The target is the YdhG-like domain-containing protein from Caulobacter segnis.

Target sequence: MVQSKATSVDDFMLEVSAERRPALDRLRALCLRTFGAEHELMAFGMPAYGPPKLPWIAFNSQKQHISLYAGQSALEAHADRLAGVDHGKGCVRWRRPEAMDFDLIAEMLEHVQARVRGA

Starting nanobody, numbered sequentially along the chain: QVQLQESGGGLVQAGGSLRLSCAASGRTSSINGMGWFRQAPGKEREFVAAINWDLLLANYADSVKGRFTISRDNAKNTVYLQMNSLKPEDTAVYYCAAILLSRSPTYEYYWGQGTQVTVSS

Predicted complex (target, then binder):
């Protein structure tokens, strides 16, 4: 996992390649709409949303892929939609920005937000 | 409802290592992460490290990055703190915390009783 030394998400976005920038801008916009700007921070060397020590989600642009850390609960809830998508237990990965399914991403973020609200 | 039991503290010389353990029992389903805080005499309790159970990522205080490693044994609801290259300023009571999912930026915690770590020069 590549760790940025940027101290703000704005500065992190300057490090993103021109090829990936529109997709990461869109991902960031979706995170801001879902969780609010007051929850945006840098954690784990990447953009994250939630409390500083235990954020609810994070995303990154890594050497070989874009990663979304949406967590085990969201990935398990959307397992049918993740068939054929490169993923781990709590992270979804895309090698190409055009492969990102933003409807699925939005649903996973809403799952996380609903879980937070129910806490 | 959640009980935390720390172990592994003690006295060690500067440059040495210790490994702390914390086992959680009781109603553990609401835990969103576990971590470690520490408190030196006359100081406020400060964050050391936490591991996020949902994202499977770890976060560290700047003062311990590169020296301390937090890890989790999923099968036993146990977290470990490997402390290397210890310094006298690491001397503190180390508290395990179970950190609950919260609707707000404020945290809800269960705390262990603490384990003393003393680093002599």
């Amino acid at each position: 996992m590549v760790q940025s030394k940027a101290t703000s998400v704005d500065d992190f976005m300057l490090e993103v390649s021109a090829e990936r920038r529109p997709a990461l801008d869109r991902l960031r916009a979706l995170c801001l709409r879902t969780f609010g700007a007051e929850h945006e921070l840098m954690a784990f060397g990447m953009p994250a949303y939630g409390p500083p020590k235990l954020p609810w989600i994070a995303f990154n642009s890594q050497k070989q892929h874009i990663s979304l850390y949406a967590g085990q609960s969201a990935l398990e809830a959307h397992a049918d939609r993740l068939a054929g998508v490169d993923h781990g237990k709590g992270c979804v990965r895309w090698r190409r920005p055009e492969a990102m399914d933003f409807d699925l991403i939005a649903e996973m973020l809403e799952h996380v937000q609903a879980r937070v609200r129910g806490a | 409802q959640v009980q935390l039991q720390e172990s592994g503290g003690g006295l060690v010389q500067a440059g040495g290592s210790l490994r702390l353990s914390c086992a959680a029992s009781g109603r553990t389903s609401s835990i969103n992460g576990m971590g470690w805080f520490r408190q030196a005499p006359g100081k406020e309790r400060e964050f050391v490290a936490a591991i996020n159970w949902d994202l499977l990522l770890a976060n560290y205080a700047d003062s311990v990055k590169g020296r301390f490693t937090i890890s989790r044994d999923n099968a036993k609801n146990t977290v470990y703190l490997q402390m290397n290259s210890l310094k006298p300023e690491d001397t503190a009571v180390y508290y395990c915390a179970a950190i609950l999912l919260s609707r707000s930026p404020t945290y809800e915690y269960y705390w262990g009783q603490g384990t003393q770590v003393t680093v002599s020069s």

All structures and binding outcomes here are computed, not measured.

Problem. Binder D54, in CDR2, rests against target G71, hydrogen-bonds to the backbone of Q72 and S73, and forms a salt bridge with R115. What does D54->G do?

Solution. It is predicted to impair binding and is dropped. Glycine keeps only the backbone-to-backbone bond with target Q72. New contacts elsewhere apparently cannot replace a carboxylate that both accepts hydrogen bonds and pairs with a positive charge.

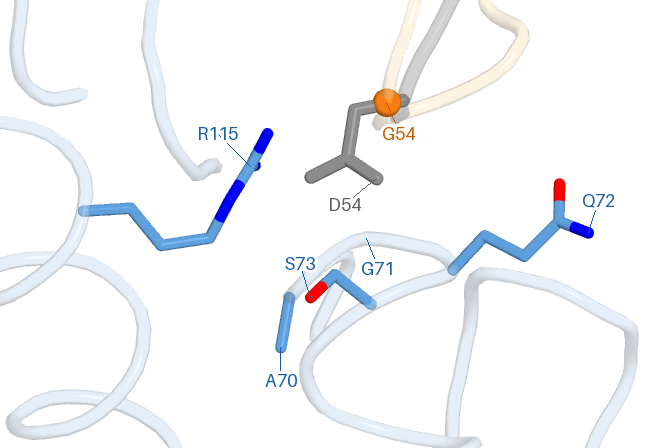
D54->G near target G71, Q72, S73 and R115, with the old side chain gray, the new one orange and target residues blue. The close-ups each come from a single predicted structure, whose polar contacts are dashed; a bond that most other predictions lack is treated as absent in the text.

Problem. Binder L56, also in CDR2, touches target Q72, beside D54's polar network. How does D54->L + L56->V fare?

Solution. Predicted affinity falls sharply, and the mutant is discarded. Its placement on the target is too uncertain to read contacts from. Losing the carboxylate is a plausible cause, but the mutations cannot be separated.

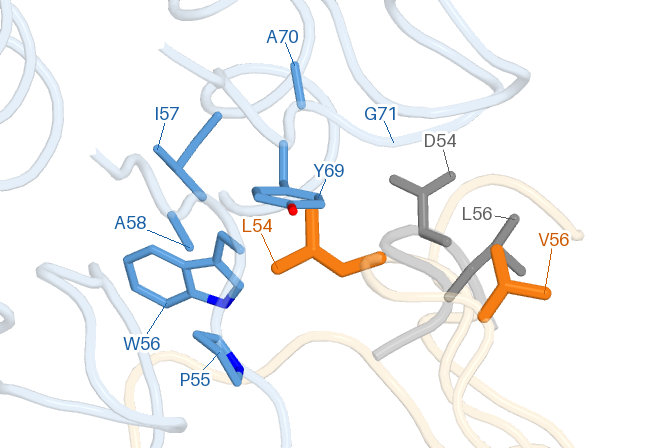
D54->L + L56->V near target P55, W56, I57, Y69 and G71.

Problem. Binder W53, in CDR2, hydrogen-bonds to target Q72 through its own backbone. What follows from W53->F?

Solution. The mutant is predicted to bind more tightly and becomes the best design so far. The backbone bond survives, and binder N32 gains a hydrogen bond to target R115. The smaller ring may let neighboring loops settle, though its own contacts do not explain the gain.

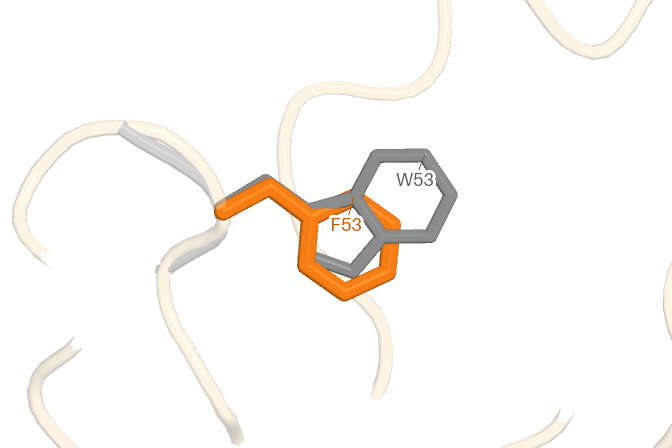
W53->F, with no target residue close enough to draw.

Problem. Binder R103, in CDR3, now only grazes target R117 and A119. Does R103->H matter?

Solution. Predicted affinity is essentially unchanged, so arginine stays. Histidine lies against target R117 and bonds to the backbone of A119, but contacts at this end of the target seem to add little.

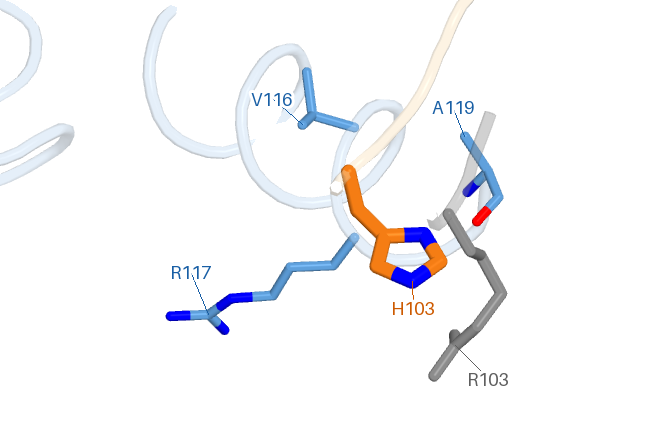
R103->H near target V116, R117 and A119, with the old binder superposed on the new model.

Problem. Binder L56 leans on target Q72. What about L56->T?

Solution. This mutant is predicted to bind more weakly and is set aside. Threonine still touches target Q72, and binder R103 gains a bond to the backbone of R117. A shorter, more polar side chain may cover the surface less well.

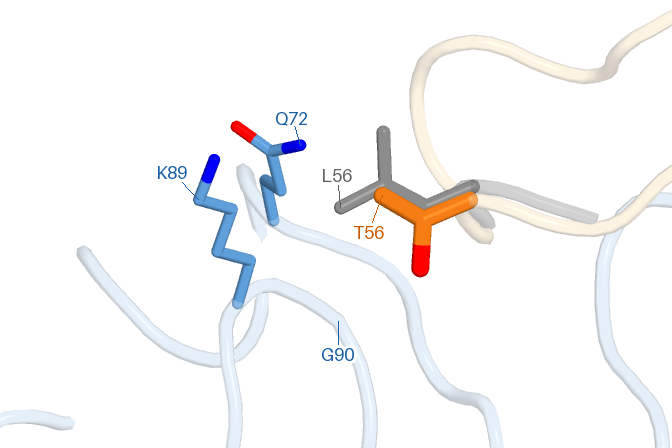
L56->T near target Q72, K89 and G90.

Problem. Binder N52, in CDR2, contacts target L54 and hydrogen-bonds to the backbone of P55. What happens with N52->K?

Solution. Predicted affinity drops steeply, and lysine is rejected. It touches target L54, but the P55 bond is gone and the nanobody docks differently. A long, charged side chain probably does not fit against this loop.

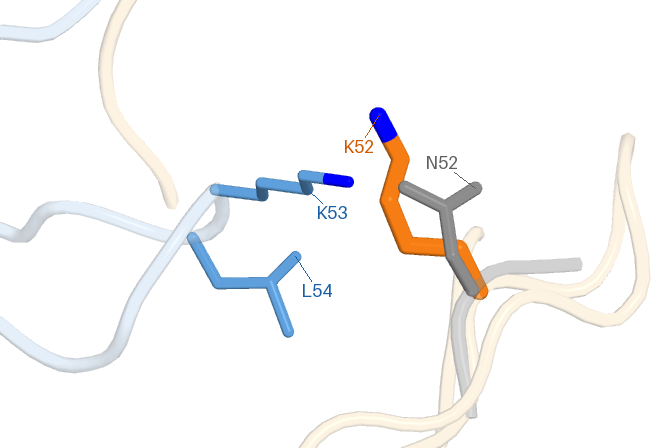
N52->K near target K53 and L54, with the old binder superposed on the new model.

Problem. In CDR3, binder L101 sits against target R115 and A119, while Y109 brushes target K53. How does L101->P + Y109->D compare?

Solution. The pair is predicted to impair binding and is not kept. D109 forms a salt bridge with target K53, but P101 makes no lasting contact, and binder F47 and Y107 lose interactions with K53. The lost packing may outweigh the new charge pair, although neither mutation is tested alone.

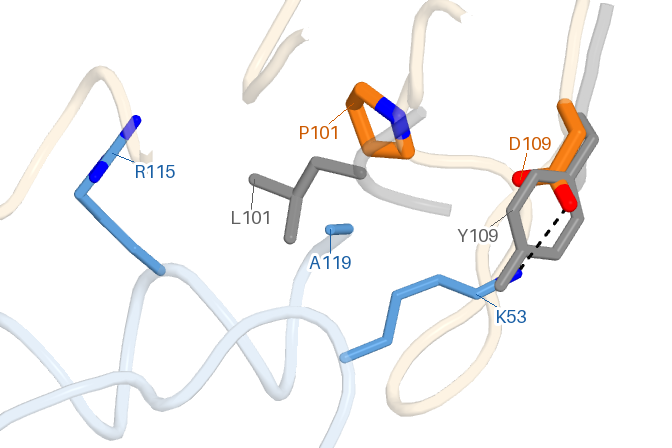
L101->P + Y109->D near target K53, R115 and A119.

Problem. Binder D54 links target G71, Q72, S73 and R115, and Y109 lightly touches K53. What does D54->A + Y109->L give?

Solution. Binding is predicted to weaken, so both are dropped. A54 retains only the backbone bond to target Q72, and L109 finds no stable partner. The resemblance to the glycine mutant points to the missing carboxylate, without clearing L109.

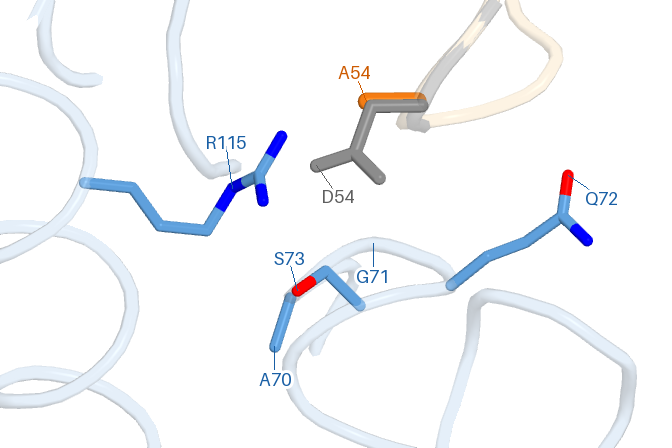
D54->A near target G71, Q72, S73 and R115.

Problem. Binder N32, in CDR1, hydrogen-bonds to target R115, and L57, in CDR2, lies against target F44 and Y69. What is the effect of N32->M + L57->V?

Solution. The mutant is predicted to bind far more weakly and is abandoned. M32 trades the R115 bond for contact with target L54 and W56, while V57 reaches F44 but not Y69. Valine may be too short to span these rings, though either mutation could be responsible.

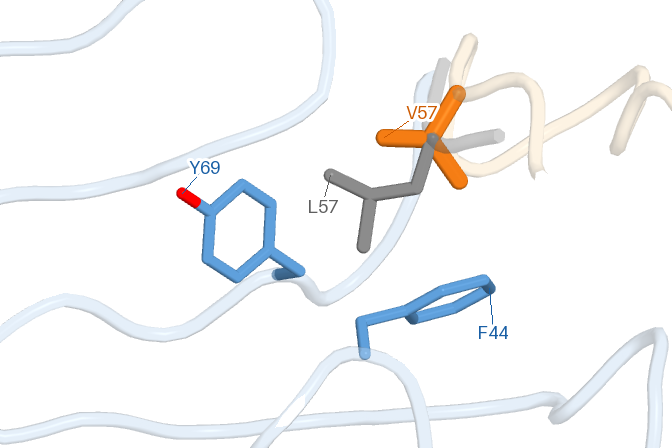
L57->V near target F44 and Y69.

Problem. Binder D54 still engages target G71, Q72, S73 and R115. What does D54->G do with F53 beside it?

Solution. Predicted affinity falls a long way, and aspartate stays. G54 again holds only its backbone bond to target Q72, while binder F53 loses its bond to Q72 and N32 its bond to R115. The aspartate seems to support its neighbors' contacts too.

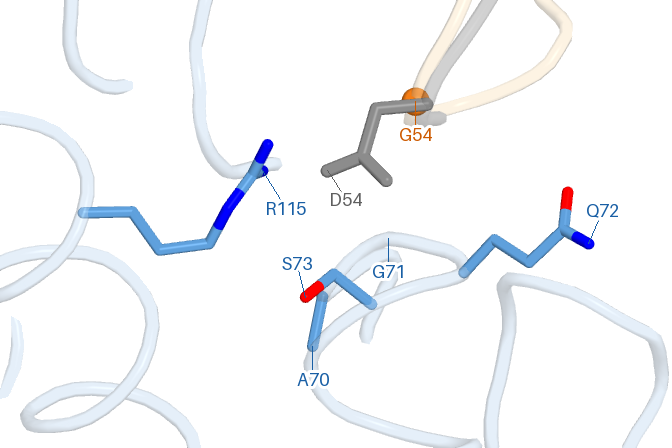
D54->G near target G71, Q72, S73 and R115.

Problem. Binder N52 meets target L54 and bonds to the backbone of P55. How does N52->S fare?

Solution. It is predicted to improve binding and joins F53 in the best design so far. Serine only skims target L54, but binder A50 now contacts L54, binder L55 reaches target F44, and N59 bonds to the backbone of target K53. A smaller residue probably lets the surfaces close together.

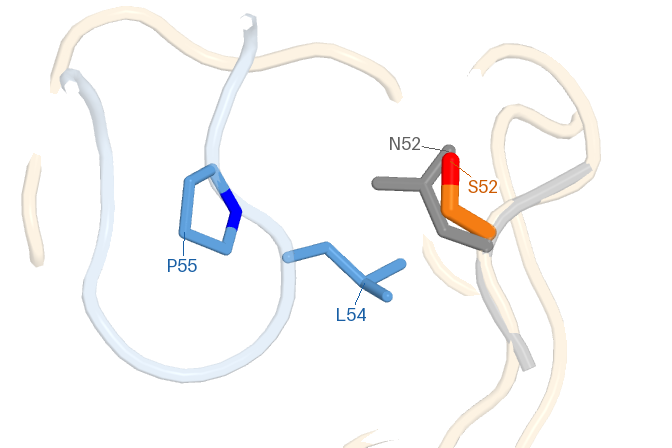
N52->S near target L54 and P55.

Problem. Binder S52 makes only light contact with target L54. What about S52->L?

Solution. A large loss of affinity is predicted, so serine remains. Leucine touches target F44, L54 and P55, but binder L55 loses F44 and F53 loses its bond to target Q72. As with lysine, bulk here seems to displace more useful contacts.

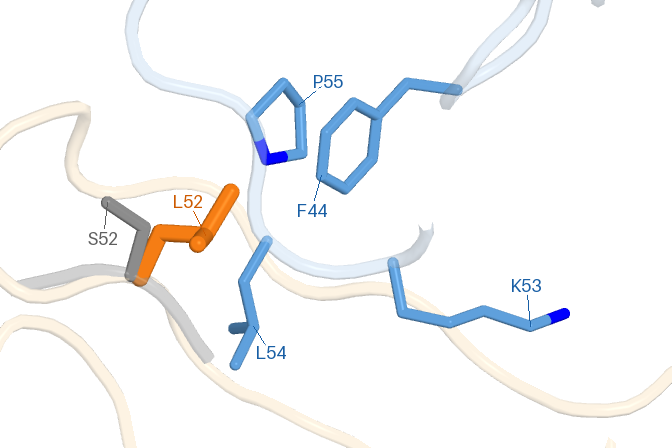
S52->L near target F44, K53, L54 and P55.

Problem. Binder D54 retains its contacts with target G71, Q72, S73 and R115. What follows from D54->V?

Solution. This is predicted to impair binding severely and is discarded. Valine merely brushes target G71, Q72 and R115, and binder F53 and L56 lose their Q72 contacts. Similar size is apparently no substitute for charge and hydrogen bonding.

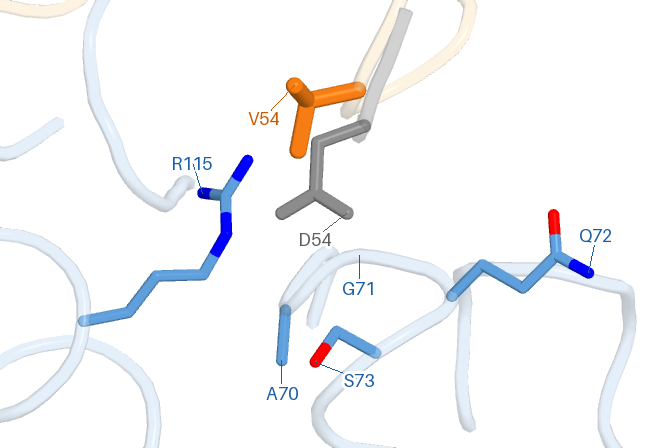
D54->V near target G71, Q72, S73 and R115.

Problem. Binder R103 now lies along target R117 and bonds to its backbone. What does R103->K change?

Solution. Predicted affinity holds steady, and the mutation is not adopted. Lysine keeps the contact with target R117 but not the hydrogen bond, suggesting that this bond contributes little.

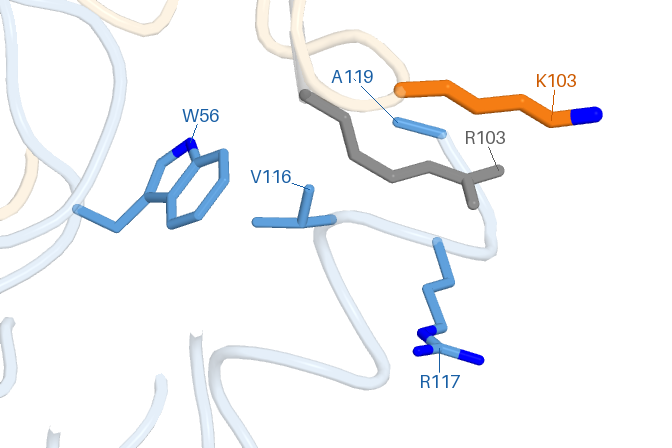
R103->K near target V116, R117 and A119.

Problem. With binder R103 still against target R117, how does the uncharged R103->N compare?

Solution. The mutant is predicted to bind about as well, and arginine is again retained. Asparagine touches target V116 instead. Neither length nor positive charge appears necessary here.

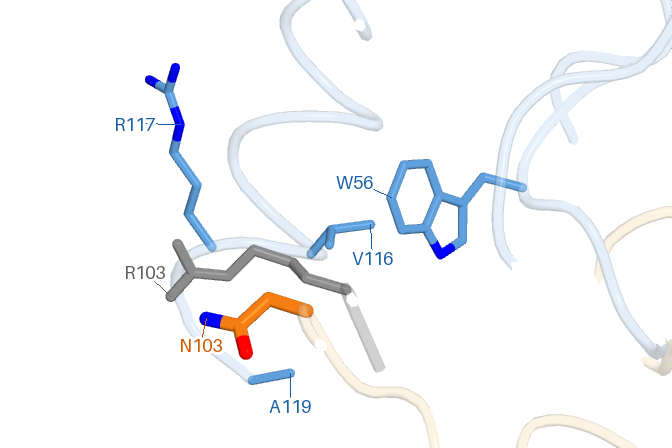
R103->N near target V116, R117 and A119.

Problem. Binder N32 now grazes target L54 and R115. Binder Y107, in CDR3, contacts target P51 and K53 and bonds to the K53 backbone. What does N32->Y + Y107->N do?

Solution. Predicted affinity rises, making this the best design so far. Y32 lies against target L54 and W56 and bonds to the backbone of P55, while N107 has no persistent contact. A ring with a hydroxyl plausibly suits this hydrophobic patch with its exposed backbone, but neither mutation can be credited alone.

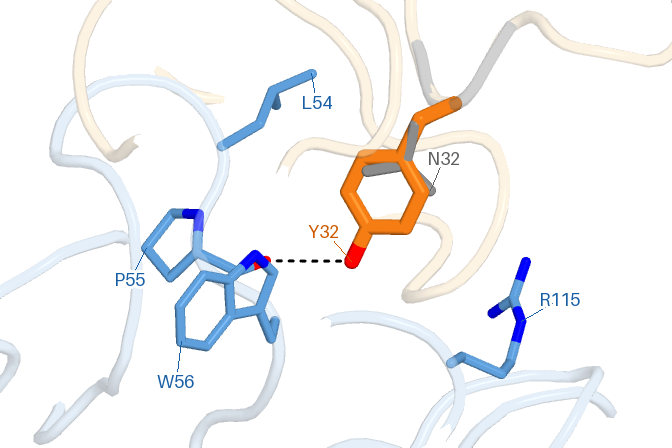
N32->Y near target L54, P55, W56 and R115.

Problem. Binder L56 now touches both target Q72 and K89. What happens with L56->Y?

Solution. No real change in affinity is predicted, so leucine stays. Tyrosine keeps both contacts and hydrogen-bonds to target Q72, but binder F53 and R103 lose their bonds to Q72 and R117. The gain and losses may cancel.

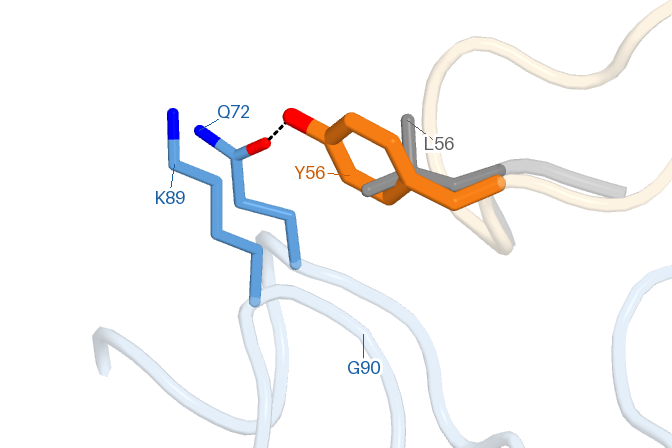
L56->Y near target Q72, K89 and G90.

Problem. In CDR3, binder I99 contacts target L54, and L101 contacts R115, V116 and A119. How does I99->V + L101->V fare?

Solution. The pair is predicted to bind more weakly and is dropped. The valines keep the same partners, but binder N59 and R103 lose bonds to the backbone of target P52 and R117. Shorter side chains may fill the space less snugly, though which one matters is unresolved.

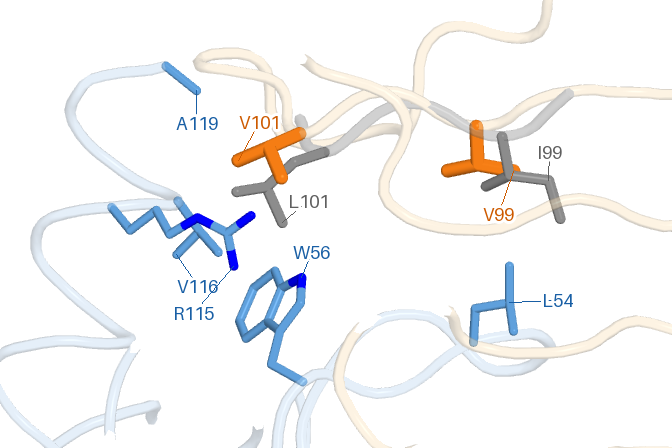
I99->V + L101->V near target L54, R115, V116 and A119.

Problem. Binder L55, in CDR2, nestles among target F44, W56, I57 and Y69. What is the effect of L55->K?

Solution. Predicted affinity falls, and leucine is kept. Lysine bonds to the backbone of target P55 and W56 and still touches W56 and Y69, but loses F44 and I57. Those bonds probably do not repay placing a charge in a hydrophobic pocket.

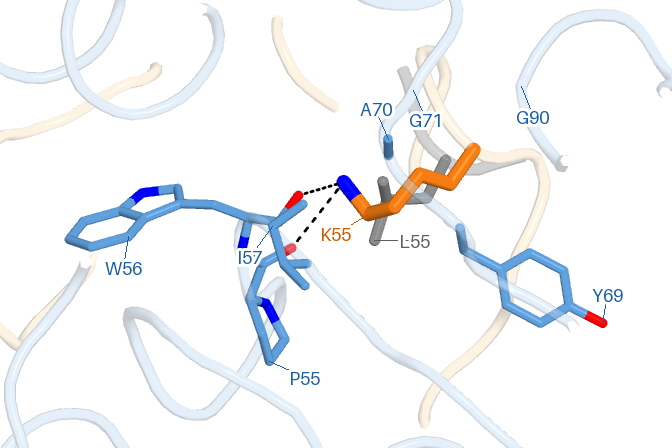
L55->K near target P55, W56, I57 and Y69.

The best design overall carries N32->Y + N52->S + W53->F + Y107->N. It is predicted to bind far more tightly than the starting nanobody, with a confidently modelled interface.

Final sequence: QVQLQESGGGLVQAGGSLRLSCAASGRTSSIYGMGWFRQAPGKEREFVAAISFDLLLANYADSVKGRFTISRDNAKNTVYLQMNSLKPEDTAVYYCAAILLSRSPTNEYYWGQGTQVTVSS

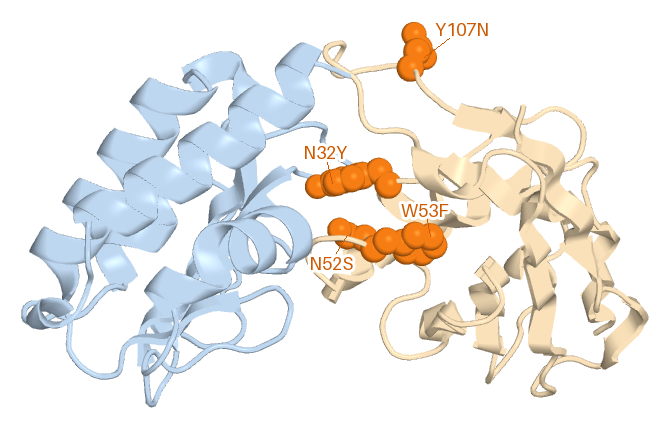
The final complex, with the target pale blue, the binder pale orange and side chains that differ from the start as orange spheres.

The predictions favor a binder anchored by CDR2. They most consistently prefer aspartate at position 54, facing target R115 and the backbone of Q72 and S73, and leucine at 55 for the pocket of target F44, W56, I57 and Y69. Position 52 does best small, as serine. Phenylalanine is preferred to tryptophan at 53, and leucine or tyrosine to threonine at 56.

On evidence from paired mutations only, they also favor tyrosine at binder position 32 against target L54 and W56, and full-length aliphatic side chains at 57, 99 and 101. Position 103 tolerates varied polar residues, and the tyrosine at 107 appears dispensable alongside Y32. The changes to avoid are removing the carboxylate at 54, adding bulk at 52 and putting a lysine at 55.